Client: The site on my target, a DUF4258 domain-containing protein from Thermoprotei, features a loop tryptophan right beside a phenylalanine. How does my 63-residue minibinder meet that pair?

The target sequence is: MNNFSGEKSFWKIRVSKHAVHRMKERRISLEDIYDTINDPYMYFYDSWNDLYLAVNIRGYAVVYAFHGNIVEIVTVLGKREFEALLSKYGKSRYKHL

The starting binder is: MEELIREARKILPIIRYLNREYARLTRLYGAGDTSVAPEIEATKQEGFSYLPQFRRVTGKLGQ

Predicted structure:
């Protein structure tokens, strides 16, 4: 059964409860999540936790994991928050793709 | 390590392109052009064919 209405990615997005809360705090919509994942300004792989970080031009990062063909949005990091993580853990953890 | 990053960087644009095509085609479908349905499915299947390769390459960066 084909259901193509409204989707902006060939994988399914699932948003964790924590990520929903962070999105509300930051006024980030699901559309913003899709736009960021599909066309990030910068893109990192977290080699410690097997997570992907898509950074948008406003500087916040969408943090997600793959579960087969499902993408789970784990959290959203603010600009200062993400920059602090990069500064603290650097290239040993975050691989710039 | 540098070779793995280079491999991931080759695959990533392909996945991004396929996602953009998927978004474009699904927008056309939602607007009434149902003739694009086979193209939507083909784009999805091609994207799924690259995901395991991308995941293998990035997974090796964690080792």
């Amino acid at each position: 059964m084909n259901n193509f209405s409204g989707e902006k990615s060939f994988w399914k997005i699932r948003v964790s409860k924590h990520a929903v809360h962070r999105m509300k705090e930051r006024r980030i919509s699901l559309e913003d999540i899709y736009d960021t994942i599909n066309d990030p300004y910068m893109y990192f792989y977290d080699s410690w936790n097997d997570l992907y970080l898509a950074v948008n031009i406003r500087g916040y990062a969408v943090v997600y994991a793959f579960h087969g063909n499902i993408v789970e949005i784990v959290t959203v990091l603010g600009k200062r928050e993400f920059e602090a993580l990069l500064s603290k853990y650097g290239k040993s953890r975050y691989k710039h793709l | 390590m540098e070779e793995l990053i280079r491999e991931a960087r080759k695959i990533l644009p392909i996945i991004r392109y396929l996602n953009r095509e998927y978004a474009r085609l699904t927008r056309l479908y939602g607007a009434g052009d149902t003739s694009v349905a086979p193209e939507i499915e083909a784009t999805k299947q091609e994207g799924f064919s690259y995901l395991p390769q991308f995941r293998r390459v990035t997974g090796k960066l964690g080792q």

Consultant: With two helices. Binder Ile15, Leu18, Asn19, Tyr22, Phe48 and Leu51 gather around target Phe10 and Trp11, while binder Phe54, Arg55, Thr58 and Leu61 reach a strand surface that includes target Tyr45 and Tyr52. All structures here are computed, and each effect comes from comparing predicted interfaces, with nothing measured. Every variant is compared with the parent sequence, meaning the best design so far.

Client: I'm thinking about Y29E+L61V. Is it worth it?

Consultant: Probably not; binding is predicted to fall sharply. In the parent, Tyr29 rests on target Phe4, and Leu61 on target Tyr45 and Lys95. The variant has no reliable placement, so its contacts are unknown. Plausibly, a charge and a shorter branch weaken nonpolar packing at both ends of the site.

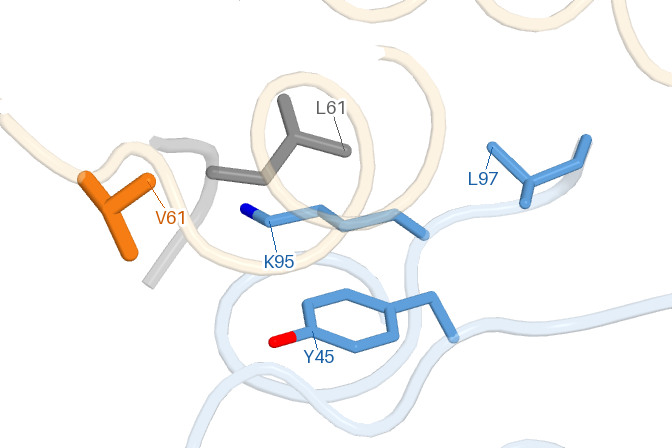
L61V laid onto the parent's pose near target Tyr45, Lys95 and Leu97, with the old side chain gray, the new one orange and target residues blue. Dashes in these pictures mark polar contacts in a single prediction; some don't hold up in repeat predictions, and the text doesn't count them.

Client: How does L51N+R55Q stack up against the parent sequence?

Consultant: Roughly level in predicted binding. Asn51 gives up leucine's packing on target Phe66 but stays against target Trp11, hydrogen bonding to it and to Asn69. Gln55 loses arginine's salt bridge with target Asp50 and hydrogen bond to Tyr52, and bonds to the target's Gly68 backbone instead. The new bonds may offset the losses. The parent stays.

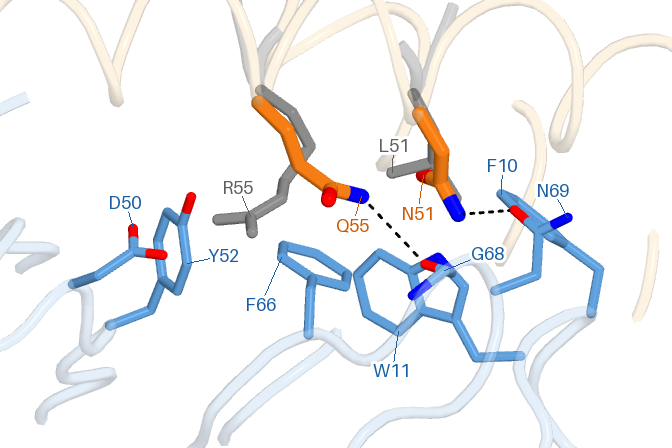
L51N+R55Q with target Trp11, Asp50, Tyr52, Phe66, Gly68 and Asn69.

Client: Is the binder any worse after R16Q+N19Q?

Consultant: No, it is predicted to bind far better, and both changes carry forward. In the first helix, Gln16 lies against target Pro40 as arginine did. Gln19 keeps asparagine's hydrogen bonds to target Ser9 and the Phe10 backbone, though not the one to Asn38. Binder Arg20 gains a salt bridge with target Asp39, and binder Ala8 now touches target Leu97. The helix may seat better overall, but neither change can be credited alone.

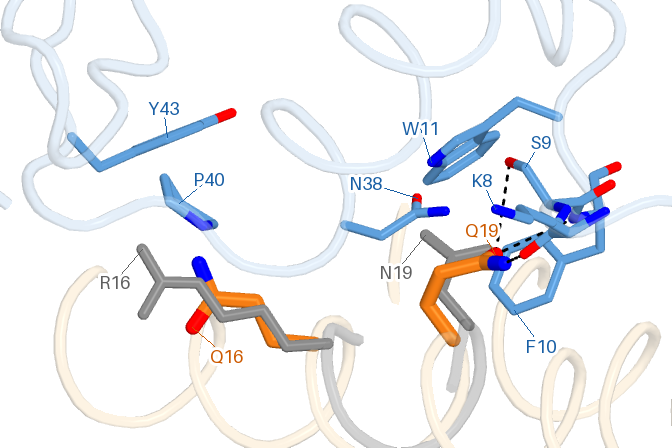
R16Q+N19Q with target Ser9, Phe10, Trp11, Asn38 and Pro40.

Client: Would M1D+G62S be worth making?

Consultant: Probably, yes. A gain in binding is predicted, so this becomes the parent sequence. Met1 has no lasting contact, whereas Asp1 forms a salt bridge with target Lys95. Gly62 only grazes the target, whereas Ser62 hydrogen bonds to the target's Ser47 backbone. Both loose ends of the binder acquire a polar partner, which likely helps.

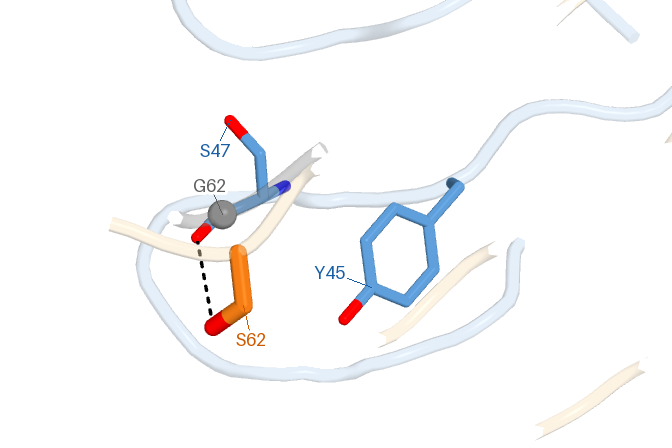
G62S with target Tyr45 and Ser47.

Client: Where does L12F+L51Y stand against that parent?

Consultant: Behind it, in the prediction. Phe12 keeps leucine's contact with target Tyr43 but trades Leu97 for Pro40. Tyr51 meets the same target Trp11 and Phe66 as leucine. Binder Gln16 gains hydrogen bonds to the target backbone, yet binder Ala8, Arg20 and Gln63 lose contacts. The larger rings may nudge the helices out of place.

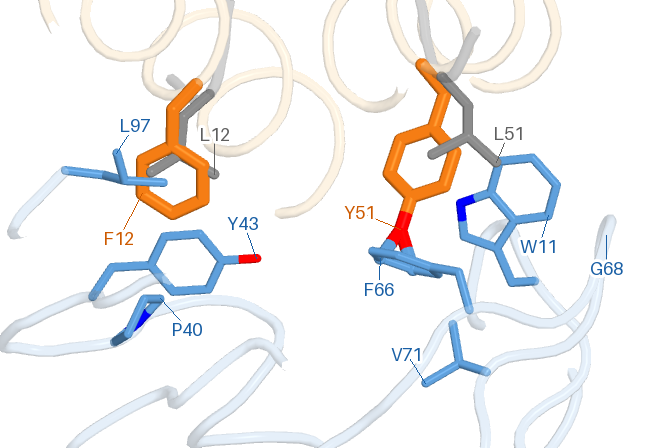
L12F+L51Y with target Trp11, Pro40, Tyr43, Phe66 and Leu97.

Client: Does L12F+T58S make a worse binder?

Consultant: Yes, far worse by prediction, with no dependable pose. The parent's Thr58 packs against target Tyr45 and Tyr52 and hydrogen bonds to both, using its own backbone for Tyr45. Serine keeps the hydroxyl but lacks the methyl. Since Phe12 still gives a pose alongside Tyr51, that missing methyl is a reasonable suspect.

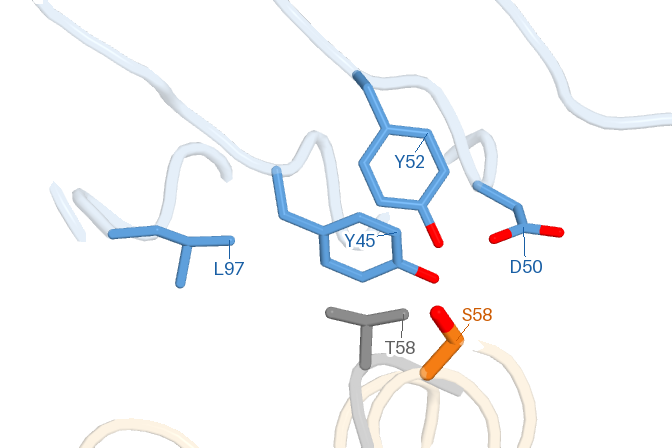
T58S laid onto the parent's pose near target Tyr45 and Tyr52.

Client: Is Q16T+Y22H worth a try?

Consultant: Probably not; a large drop in binding is expected. Tyr22 covers target Lys8, Ser9 and Phe10, while the smaller His22 just brushes the latter two. Thr16 touches target Ile37 in place of Pro40, and binder Thr26 loses its hydrogen bond to the target's Glu7 backbone. The first helix seems to lose its hold on this loop.

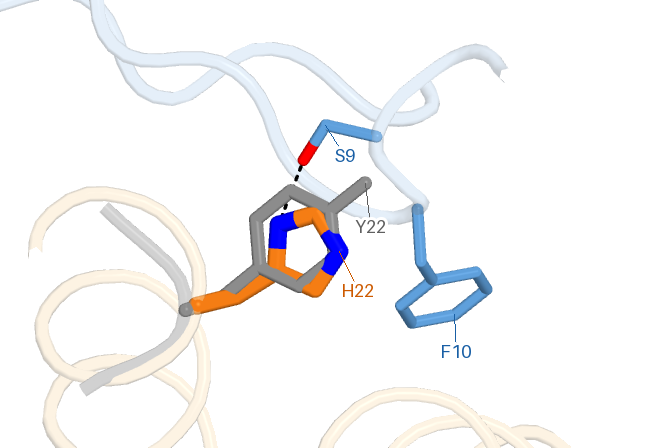
Y22H near target Ser9 and Phe10, with the old binder laid onto the new pose.

Client: How does L51E+L61M compare with the parent?

Consultant: Far behind in modelled binding. Leu51 normally lies against target Trp11 and Phe66, and Leu61 against target Tyr45 and Lys95, but this variant has no trustworthy pose. Burying a carboxylate between aromatic rings could cost much more than placing neutral asparagine there, though methionine may contribute too.

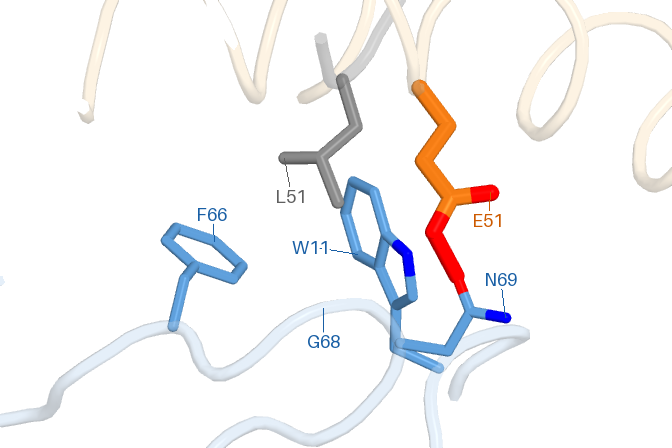
L51E with target Trp11, Phe66, Gly68 and Asn69.

Client: Is binding worse after Q19K+L51R?

Consultant: Yes, it is predicted to be much worse, and the placement is uncertain. The parent's Gln19 and Leu51 both touch target Trp11, with Gln19 also bonding to target Ser9 and the Phe10 backbone. Two positive charges beside that tryptophan would probably shed water without finding an acidic partner.

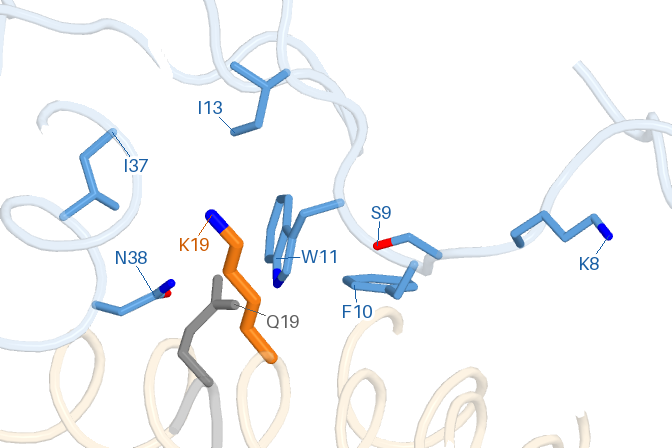
Q19K with target Ser9, Phe10, Trp11 and Asn38.

Client: What about F48G+Q63V, is that worthwhile?

Consultant: Not for binding; no real change is expected, and the parent stays. Phe48 packs against target Phe10, Trp11 and Asn69, whereas glycine hardly reaches Phe10. Val63 loses glutamine's hydrogen bonds to target Trp48 and Ser92, but keeps the backbone bond with Ser47 and packs against Ser47 and Trp48. The contacts don't explain why losing a whole ring appears to cost so little.

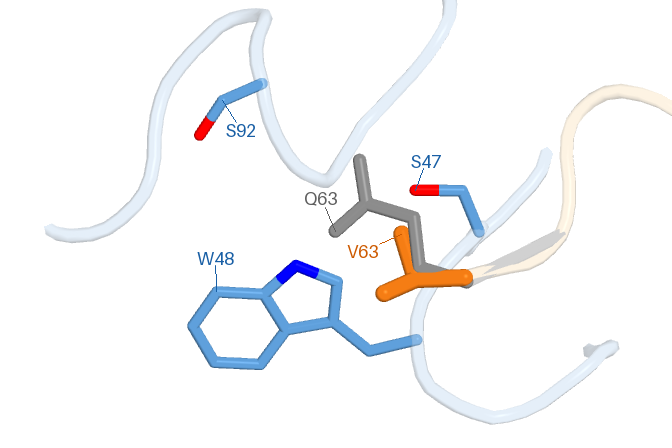
Q63V with target Ser47, Trp48 and Ser92.

Client: How does A8Y+Q63W measure up?

Consultant: Its predicted binding is far behind the parent's, with no settled pose. Ala8 sits against target Leu97, and Gln63 ends the chain beside target Ser47 and Trp48. Either large ring might crowd a spot where a smaller residue fits.

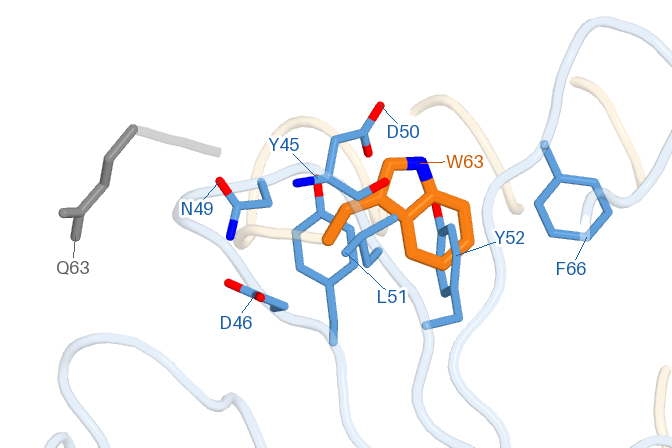
Q63W laid onto the parent's pose near target Tyr45, Asp46, Asn49 and Asp50.

Client: Do I get a worse binder with F54I+R55E?

Consultant: Yes, a far worse one, according to the prediction, and it cannot be placed reliably. Phe54 normally lies on target Tyr52 and Leu97, while Arg55 pairs with target Asp50. Neutral glutamine at 55 is tolerated alongside Asn51, but glutamate could repel Asp50, and isoleucine offers less surface than the ring.

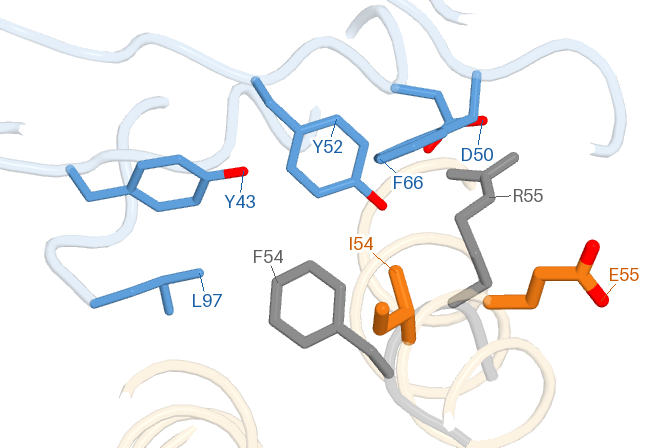
F54I+R55E laid onto the parent's pose near target Asp50, Tyr52, Phe66 and Leu97.

Client: I'm considering G47S+Q63Y. Would it pay off?

Consultant: Probably not; predicted binding falls steeply, and no clear pose emerges. Binder Gly47 just skims target Phe10, so there may be little room for a side chain. Tyrosine, like tryptophan, may also be too bulky for Gln63's place beside target Trp48. Neither explanation is tested separately.

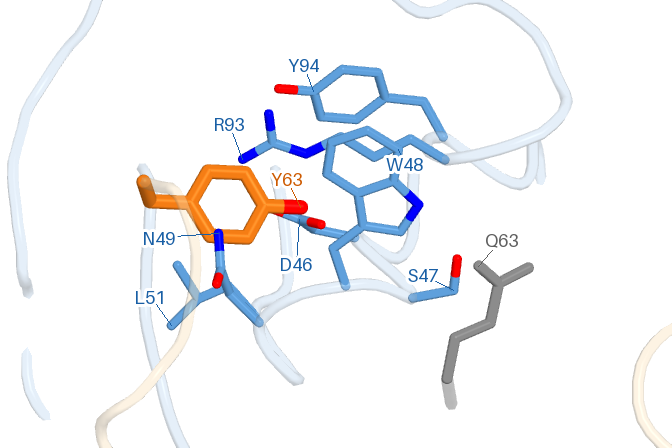
Q63Y laid onto the parent's pose near target Ser47, Trp48 and Arg93.

Client: How does A8E+R9Y fare against the parent sequence?

Consultant: It is predicted to trail badly, without a credible pose. Binder Ala8 and Arg9 both touch Leu97 at the target's C-terminal end, and Arg9 hydrogen bonds to the target's His96 backbone. Tyrosine may not reproduce that bond, and glutamate would put a charge against leucine.

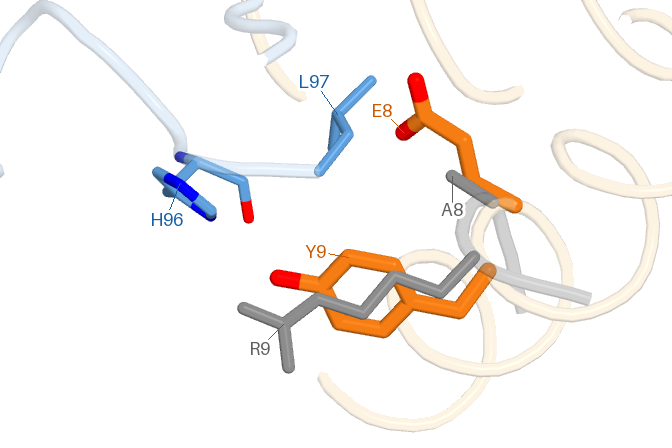
A8E+R9Y laid onto the parent's pose near target His96 and Leu97.

Client: Does Q19V+Y22L leave the binder worse off?

Consultant: Yes, computed binding is much weaker and the pose is unresolved. Valine cannot make Gln19's side-chain hydrogen bonds, and leucine lacks the broad ring that Tyr22 lays over target Ser9 and Phe10. This loop seems to need more than nonpolar contact.

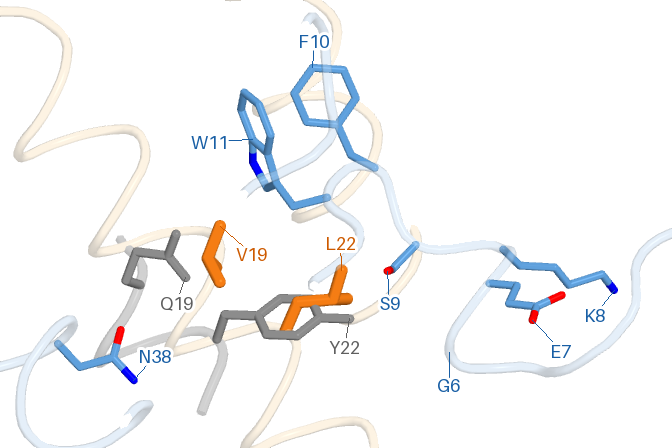
Q19V+Y22L with target Lys8, Ser9, Phe10, Trp11 and Asn38.

Client: Is there anything to gain from L18M+Q19K?

Consultant: Probably not; binding is predicted to fall. Met18 has only a glancing contact with target Phe10, where leucine packs. Lys19 still lies against target Phe10, Trp11 and Asn38, but swaps glutamine's bonds to Ser9 and Phe10 for one to the target's Ile37 backbone. Binder Ala8, Arg20 and Thr26 also lose contacts. Because lysine permits a pose here, Arg51 probably adds to the trouble in Q19K+L51R.

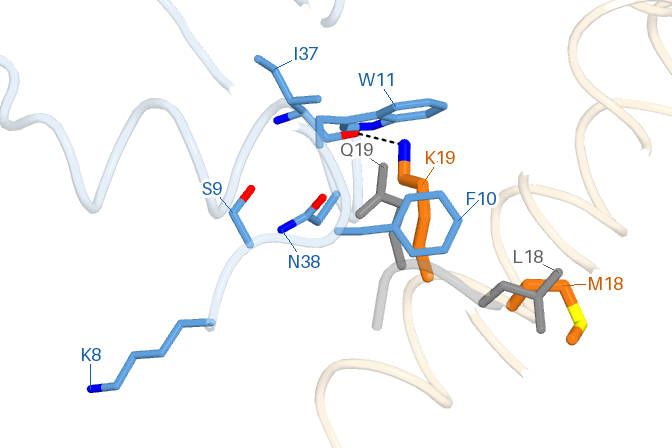
L18M+Q19K with target Ser9, Phe10, Trp11, Ile37 and Asn38.

Client: How does Q19N+T58F stack up?

Consultant: Far behind the parent in predicted binding, with no firm placement. Asn19 fits the target loop in the starting design, so Phe58 is the likelier cause of the lost pose. It removes threonine's hydroxyl and may be too large for the space beside target Tyr45 and Tyr52. Reverting Gln19 could cost something as well.

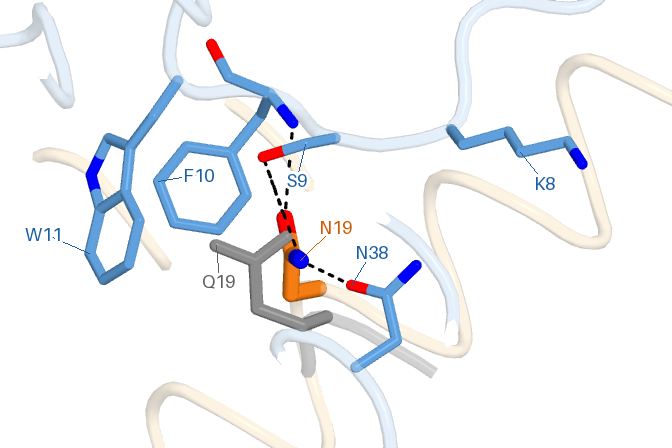
Q19N with target Ser9, Phe10, Trp11 and Asn38.

Client: Is the binder worse with R9K+F48N?

Consultant: Yes, much worse in the prediction, which yields no convincing pose. Lysine keeps Arg9's charge but may miss its bond to the target's His96 backbone. Asn48 removes the ring from target Phe10 and Trp11. Glycine at 48 is tolerated alongside Val63, which points toward Arg9, though a polar group by those rings could also hurt.

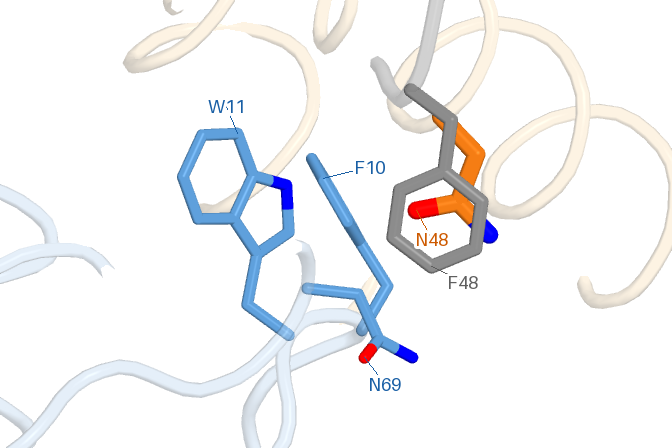
F48N with target Phe10, Trp11 and Asn69.

Client: And is Q16I+L18S worth making?

Consultant: Probably, yes. Binding is predicted to improve, and both changes are kept. Ile16 stays on target Pro40, plausibly a good match for that nonpolar ring, and the smaller Ser18 still touches target Phe10. Binder Gln19 exchanges its bonds to target Ser9 and Phe10 for bonds to Trp11 and the Ile37 backbone, while binder Tyr22 bonds to the target's Glu7 backbone. The gain may lie in this rearrangement, with each change's share unknown.

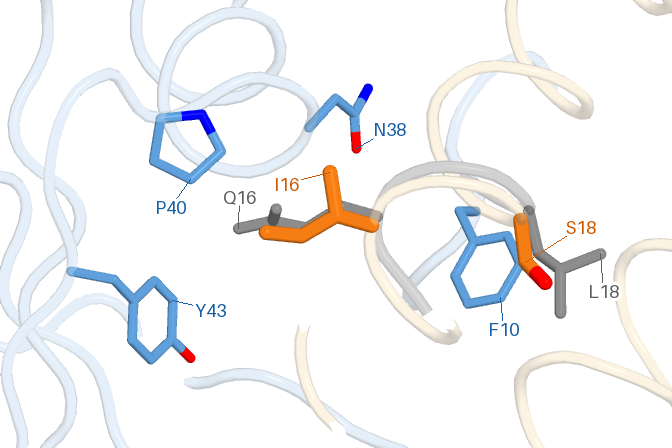
Q16I+L18S with target Phe10, Asn38, Pro40 and Tyr43.

Client: Which design is best overall?

Consultant: That one, which is M1D+R16I+L18S+N19Q+G62S relative to the start. It is predicted to bind far better than the starting design, with a confidently modelled interface.

Its sequence is: DEELIREARKILPIIIYSQREYARLTRLYGAGDTSVAPEIEATKQEGFSYLPQFRRVTGKLSQ

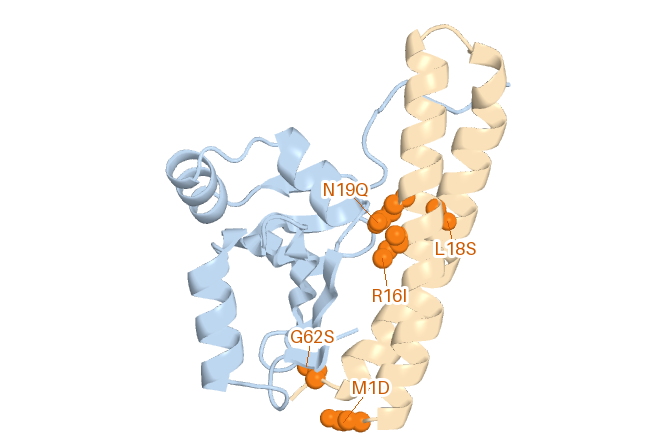
The whole final complex, with the target pale blue, the binder pale orange and side chains that differ from the start as orange spheres.

Client: So what does this target want from a binder?

Consultant: Since the changes come in pairs, advice on single positions is inference. Along the target's Phe10 and Trp11 loop, the predictions favor a neutral hydrogen-bonding glutamine at binder position 19, tyrosine at 22 and an uncharged, modestly sized residue at 51, with room for serine at 18. They favor isoleucine at 16 against target Pro40.

Over the target's strands and tail, they favor keeping binder Ala8, Arg9, Leu12, Phe54, Thr58 and Leu61, with an arginine or neutral amide at 55. Polar anchors round out the interface: binder Asp1 to target Lys95, binder Arg20 to target Asp39 and binder Ser62 to the target's Ser47 backbone.

They disfavor charges at binder positions 19 and 51, an acid facing target Asp50, shrinking binder Tyr22, resizing binder Thr58, and large rings at binder positions 8, 12 and 63.